Side-chain swaps in an antibody Fv against a 4Fe-4S dicluster protein

The binder covered a patch of short helices and loops, mixing hydrophobic and charged side chains, mostly in the C-terminal half of a 4Fe-4S dicluster domain-containing protein from Bacillota. All structures were computer models, and their effects on binding were calculated rather than measured.

Target: MEKAKKFVYVSKKLCKGCGICIEFCPKKVFDWDAKGKSAAVRIEDCIGCGLCITYCPDFAIILDPDELPLIKKISGEE

Starting Fv: VH: EVQLVESGGGLVQPGGSLRLSCAASGFTISSRYMSWVRQAPGKGLEWVSVINLGGITNYADSVKGRFTISRHNSKNTLYLQMNSLRAEDTAVYYCARQSYFLDVWGQGTTVTVSS VL: DIVMTQSPSFLSASVGDRVTITCRASQGVRDYLLAWYQQKPGKAPKLLIYAASDLQSGVPSRFSGSGSGTEFTLTISSLQPEDFATYYCQQLGLSFRITFGQGTKLEIK

Co-folded model of the target and the binder:
Amino acid sequence: MEKAKKFVYVSKKLCKGCGICIEFCPKKVFDWDAKGKSAAVRIEDCIGCGLCITYCPDFAIILDPDELPLIKKISGEE
Amino acid sequence: EVQLVESGGGLVQPGGSLRLSCAASGFTISSRYMSWVRQAPGKGLEWVSVINLGGITNYADSVKGRFTISRHNSKNTLYLQMNSLRAEDTAVYYCARQSYFLDVWGQGTTVTVSS
Amino acid sequence: DIVMTQSPSFLSASVGDRVTITCRASQGVRDYLLAWYQQKPGKAPKLLIYAASDLQSGVPSRFSGSGSGTEFTLTISSLQPEDFATYYCQQLGLSFRITFGQGTKLEIK
């Protein structure tokens, strides 16, 4: 388990608001934002299990800051 | 420099077992998705298995229940335990670093399952 | 799983030709999850194009990718002798499962 990194990023451009990460995160890290998309609101509670990354149908979530440039490039947020 | 080096391939009889290893250097495997991909002689690529940074795994249906992907974080090494081997498992097995795609590949190790 | 079908399965062309390889998905694929690989005989595959159209570092500019939805193409604008290889498309599916196309073997006439 890689909990030493407390980094959670949700791409709002990729996220389509399915709610899977909100429902199934064992530590309730995610909640709805005002536009019906996922927001990482309790990052300090993340245990690094990777359920959210694996099951996001939009591939909108990363837990490794080293992947931030890639997700921003593919989402068009550069 | 990022490198992946597979080992542990060889000749094994049907029903036998074999464990493949993939030594990684230049990055930490526990921070990434890691995959095994195989290629039977003269055939195309077939994805086999993946493990994520938190240890969650997934498998192709053709190997589910027989193969187990794992890693040893302090050795920076990925493994594939292959049990109940069949002739159709004969292939070159590659380990690969995964994001949304497979950006780094090892050279492959050959597994031959034959009587 | 999504089935990826490449066409043609075999292609013979001359140096300098423009070559197009097509990958069709059995259902819609997000373009940022589509990649192309090149595999030369006796070697491991290597990533050529990611996110449908972005060239991996070190890939010559004669390679390009395009497409969306169910149809994607890989184009080589002017074929070179070193481009003799097999090309695979790949998509990333739910739960990080990967599916490859069956491959297109490109031979030089």

Residues are numbered sequentially along each chain. H: and L: mark the binder's heavy and light chains, and unprefixed residues belong to the target. Each variant was built on and compared with the baseline, the best design up to that point.

The first variant, L:Ser95His, replaced a CDR-L3 serine that made a backbone-to-backbone hydrogen bond with Thr54. It was predicted to be helpful and became the baseline. Histidine packed against Tyr55 instead, and H:Leu53 gained contact with Ile53. The ring probably offered the tyrosine a surface that serine could not.

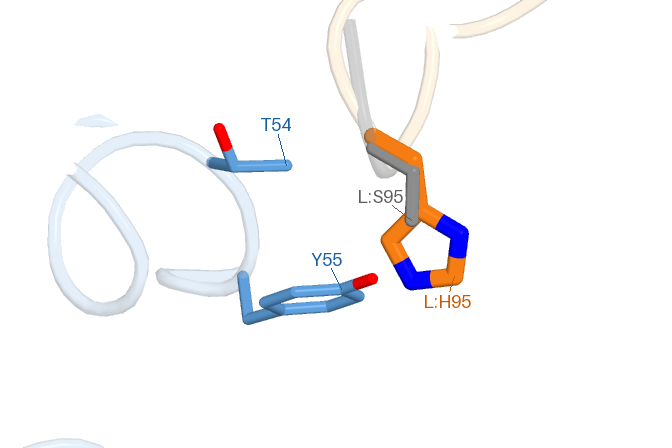
L:Ser95His is shown with Thr54 and Tyr55, with the old side chain gray, the new one orange and target residues blue. Here and below, any dashes link polar atoms that lie close in one sampled model; only those that persist from model to model count as bonds in the text.

H:Ser99Asn in CDR-H3 was paired with L:Ala51Gln in CDR-L2. The serine had grazed Glu67 and Leu70, and the alanine Ile74. The pair was predicted to be harmful and was dropped. Asparagine packed on Leu70 and glutamine on Ile74, while H:Ile56 lost Gly50. Pressing polar amides against hydrocarbon may have been costly, though neither swap was isolated.

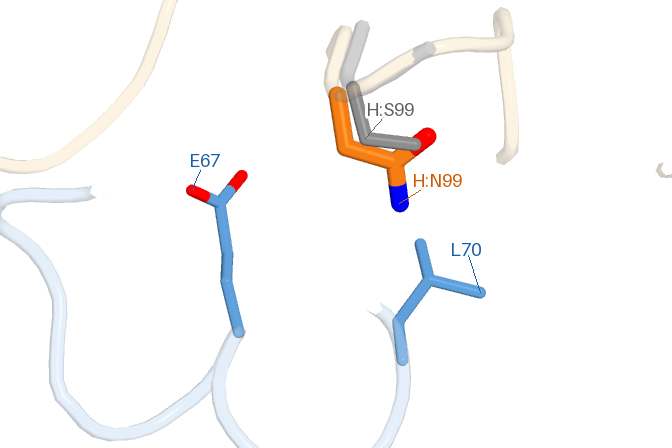
H:Ser99Asn is shown with Glu67 and Leu70.

H:Arg32Lys and L:Arg30Lys changed a salt-bridging residue in each chain's CDR1, the former paired with Glu67 and the latter packed against and paired with Asp58. Predicted to be helpful together, both were carried forward. H:Lys32 bridged to Asp64, L:Lys30 kept the Asp58 bridge without the packing, and H:Tyr33 lost a hydrogen bond to Thr54. Both charges survived, so the contacts did not readily explain the gain.

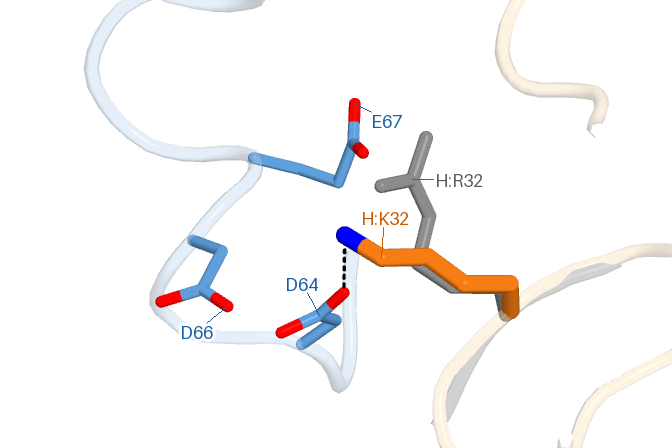
H:Arg32Lys is shown with Asp64, Asp66 and Glu67.

L:Leu33Phe enlarged a CDR-L1 residue that rested on Phe59. This swap was predicted to be very harmful and was discarded. No reliable binding pose emerged, perhaps because the site was too closely fitted to leucine to accept a rigid ring.

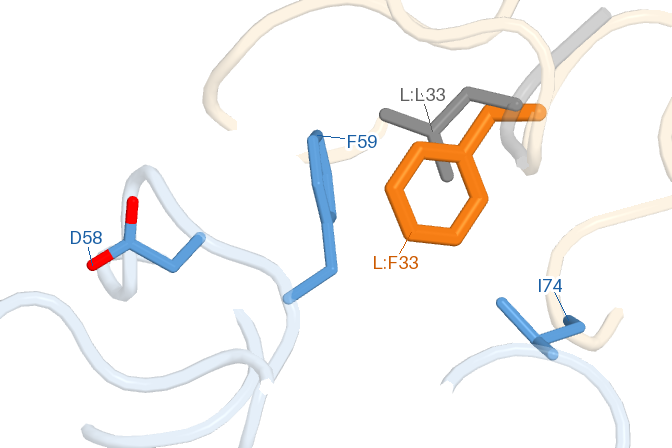
L:Leu33Phe is shown with Asp58, Phe59 and Ile74.

H:Ser99Asp put a negative charge where serine lightly brushed Glu67 and Leu70. The baseline stayed, as the change was predicted to be severely harmful. The complex could not be modelled with confidence, but a carboxylate there would plausibly repel Glu67 and be poorly solvated beside Leu70.

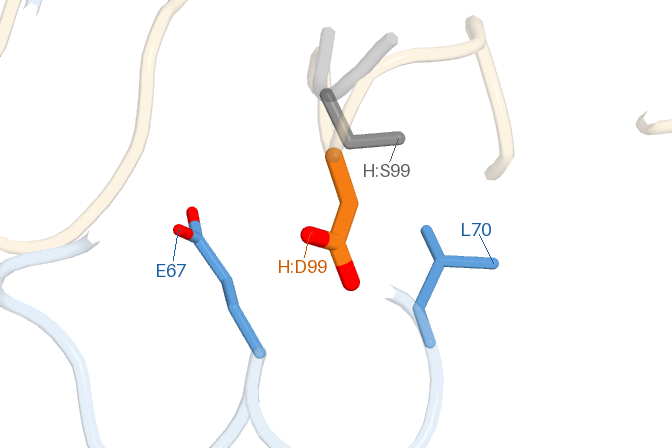
H:Ser99Asp is shown with Glu67 and Leu70.

In CDR-L3, L:Leu92Phe replaced another leucine lying against Phe59. It was predicted to be harmful and was not kept. The new ring still met Phe59, and H:Tyr100 gained contact with Leu70, so the contacts gave no clear cause. Leucine may simply have fitted better.

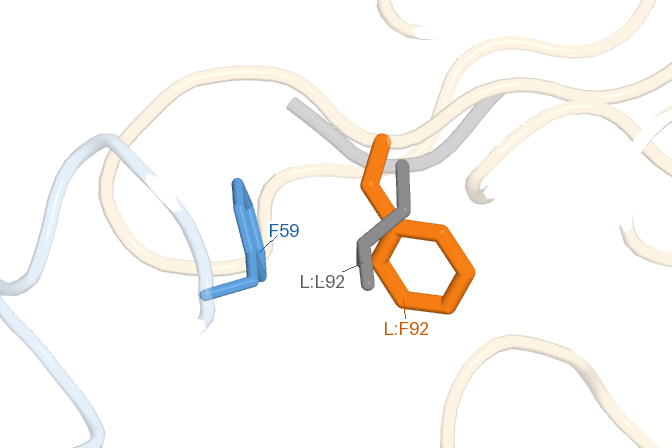
L:Leu92Phe is shown with Phe59.

The next variant combined H:Ile56Leu in CDR-H2 with L:Leu33Ile. The isoleucine had covered Gly50, Leu51 and Thr54, and the leucine Phe59. This combination was predicted to be harmful and was set aside. H:Leu56 shifted to Thr54 and Tyr55, L:Ile33 stayed on Phe59, and H:Leu53 lost Ile53. Although H:Tyr33 regained hydrogen bonds to Thr54 and L:Lys30 packed on Asp58, altered branching at either site may have spoiled the fit.

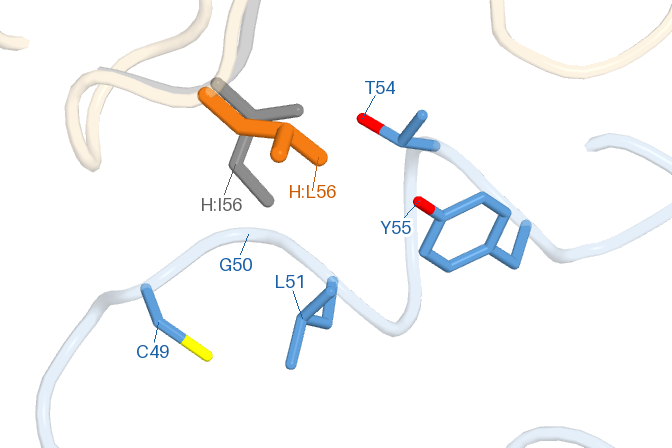
H:Ile56Leu is shown with Cys49, Gly50, Leu51, Thr54 and Tyr55.

H:Tyr100Gly was made together with L:Ala51Thr. The CDR-H3 tyrosine had hydrogen-bonded to the Phe59 backbone and packed on Phe59 and Ile74, while the alanine lay against Ile74. The pair, predicted to be highly harmful, was rejected. No credible pose was obtained. Removing the tyrosine side chain seemed the likelier cause, but the threonine could have contributed.

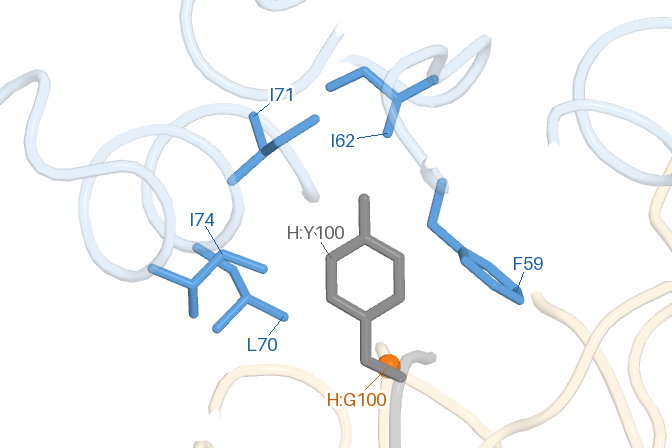
H:Tyr100Gly, laid onto the earlier design's pose, is shown with Phe59, Ile62, Leu70, Ile71 and Ile74.

H:Leu53Phe altered a CDR-H2 residue that contacted Ile53 and Leu63. Leucine was retained, because the ring was predicted to be harmful. Phenylalanine kept both partners and added Gly50, and H:Tyr33 and H:Asn52 gained hydrogen bonds, but H:Ile56 lost Gly50. The extra bulk may have displaced that neighbor, and added contacts did not mean a better design.

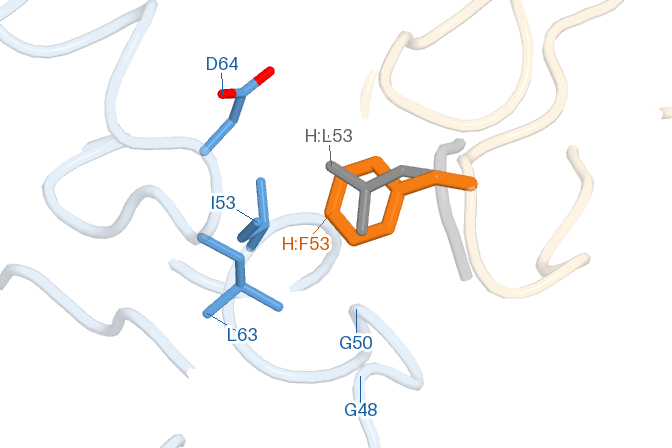
H:Leu53Phe is shown with Gly48, Gly50, Ile53, Leu63 and Asp64.

H:Tyr33Phe removed the hydroxyl from a CDR-H1 ring that packed on Ile53. The swap was predicted to be helpful and entered the baseline. Phenylalanine held that contact, and L:Phe96 also reached Ile53. The hydroxyl had no hydrogen bond to the target in the preceding baseline, so removing it probably spared the cost of burying an unpaired polar group.

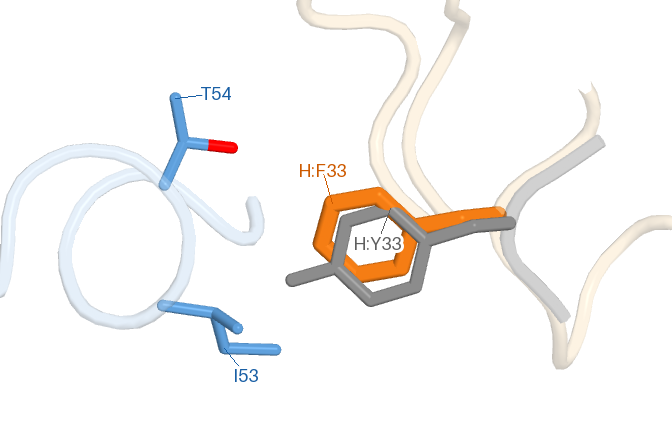
H:Tyr33Phe is shown with Ile53 and Thr54.

H:Ile56Thr introduced a smaller, polar residue where isoleucine lay on Leu51. It was predicted to be harmful, leaving the baseline unchanged. Threonine still touched Leu51 and H:Asn52 gained a hydrogen bond to the Cys49 backbone, but H:Leu53 lost Ile53. The site appeared to prefer isoleucine's particular hydrophobic shape.

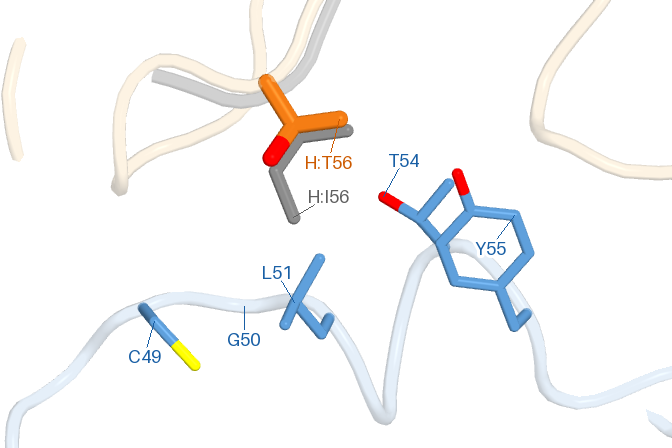
H:Ile56Thr is shown with Cys49, Gly50, Leu51, Thr54 and Tyr55.

H:Leu53Gln was combined with L:Asp54Met in CDR-L2. The leucine had packed on Ile53 and Leu63, and the aspartate on Lys73. Jointly they were predicted to be helpful, and both were adopted. Glutamine only skimmed Gly48, Ile53 and Asp64, whereas methionine spanned Lys73 and Ile74. H:Asn52 gained packing on Gly50, and hydrogen bonds formed from L:Lys30 to the Pro57 backbone and from L:Tyr50 to Lys73. Methionine may have suited this partly hydrophobic helix face and glutamine may have eased crowding, but their effects were not separated.

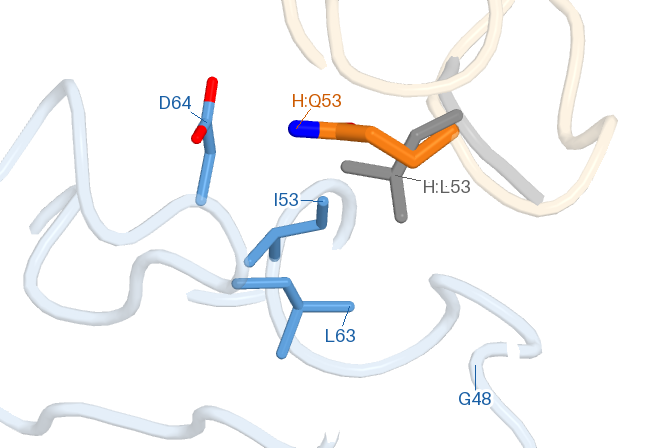
H:Leu53Gln is shown with Gly48, Ile53, Leu63 and Asp64.

H:Tyr100Glu replaced the tyrosine that bonded to the Phe59 backbone and now packed on Phe59, Leu70 and Ile74. Predicted to be strongly harmful, it was abandoned. As with the glycine-containing variant, no dependable pose was found, suggesting that this hydrophobic site needed the ring and was ill suited to a charge.

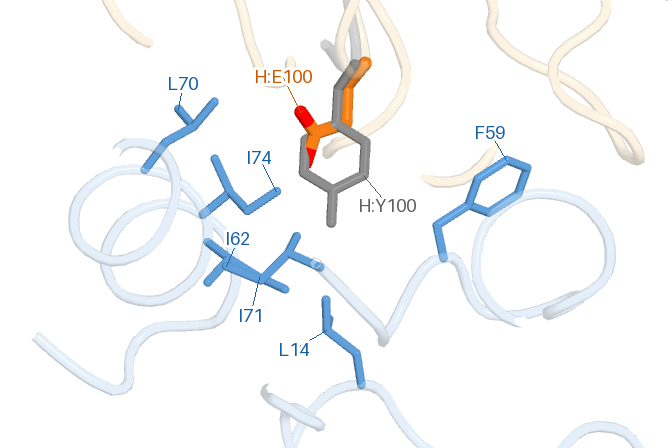
H:Tyr100Glu, laid onto the earlier design's pose, is shown with Leu14, Phe59, Ile62, Leu70, Ile71 and Ile74.

L:Leu33Pro returned to the CDR-L1 leucine on Phe59. The proline was predicted to be harmful and was not adopted. It still touched Phe59, as L:Lys30 and L:Tyr32 now did, but L:Lys30 lost its bond to Pro57 and L:Met54 lost Ile74. Proline may have reshaped the loop, consistent with a site fitted to leucine.

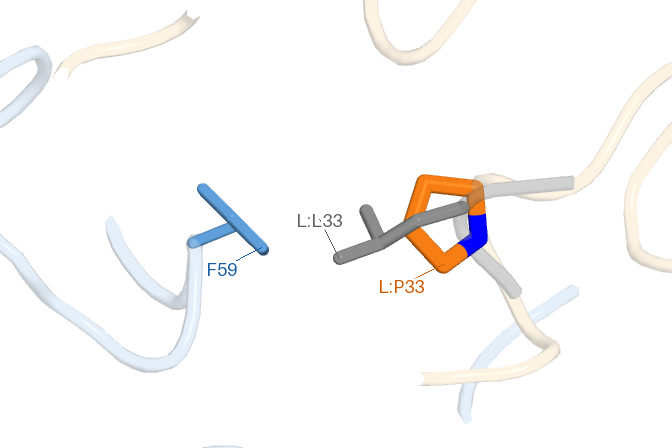
L:Leu33Pro is shown with Phe59.

L:Tyr32Trp was paired with L:Phe96Tyr. The CDR-L1 tyrosine had packed on Leu14 and Ile74 and hydrogen-bonded to the Asp58 backbone, while the CDR-L3 phenylalanine covered Ile53, Thr54 and Phe59. The pair was predicted to be harmless but brought no clear gain, so the baseline stood. Both rings kept their packing partners, which may explain the tolerance, although the hydrogen bonds to the Asp58 and Pro57 backbones and the L:Tyr50 contact with Ile74 disappeared.

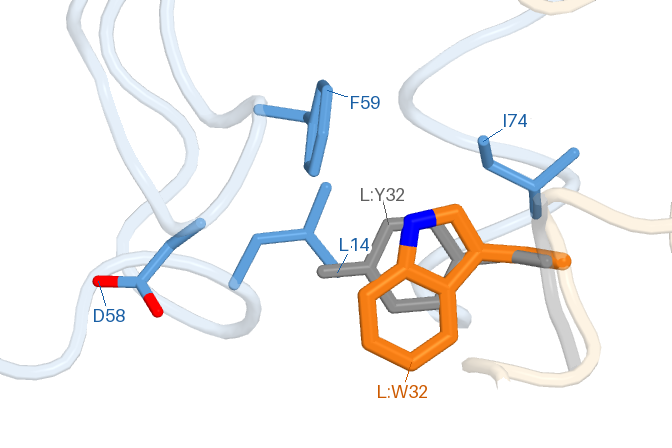
L:Tyr32Trp is shown with Leu14, Asp58, Phe59 and Ile74.

The best design carried H:Arg32Lys, H:Tyr33Phe, H:Leu53Gln, L:Arg30Lys, L:Asp54Met and L:Ser95His. It had a confidently modelled interface and was predicted to be far better than the starting Fv.

Final Fv: VH: EVQLVESGGGLVQPGGSLRLSCAASGFTISSKFMSWVRQAPGKGLEWVSVINQGGITNYADSVKGRFTISRHNSKNTLYLQMNSLRAEDTAVYYCARQSYFLDVWGQGTTVTVSS VL: DIVMTQSPSFLSASVGDRVTITCRASQGVKDYLLAWYQQKPGKAPKLLIYAASMLQSGVPSRFSGSGSGTEFTLTISSLQPEDFATYYCQQLGLHFRITFGQGTKLEIK

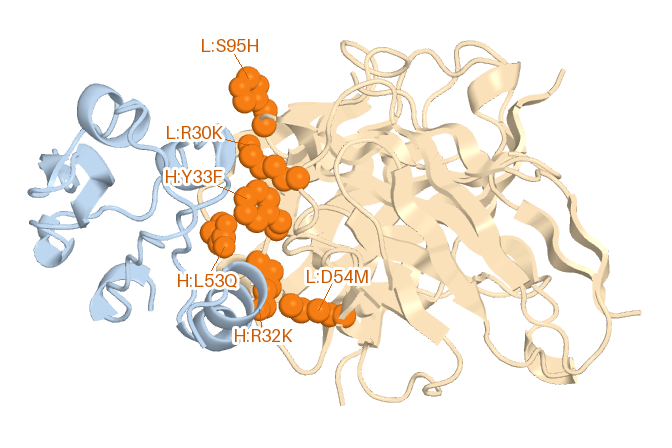
The final complex is shown with the target pale blue, the binder pale orange and side chains that differ from the start as orange spheres.

For this target, the predictions favored a closely fitted hydrophobic center around Phe59, Leu70 and Ile74, held by H:Tyr100 with its ring and hydrogen bond, and by L:Leu33 and L:Leu92. Nearby they favored phenylalanine at H:33 against Ile53, isoleucine at H:56 over Leu51 and histidine at L:95 against Tyr55. Lysines at H:32, facing Asp64 and Glu67, and L:30, facing Asp58, were favored as a pair, as were H:Gln53 and L:Met54. Aromatic residues at L:32 and L:96 tolerated a joint exchange for similar rings. The predictions argued against negative charge at H:99 or H:100, against phenylalanine at L:33, L:92 or H:53, and against proline at L:33 or threonine at H:56.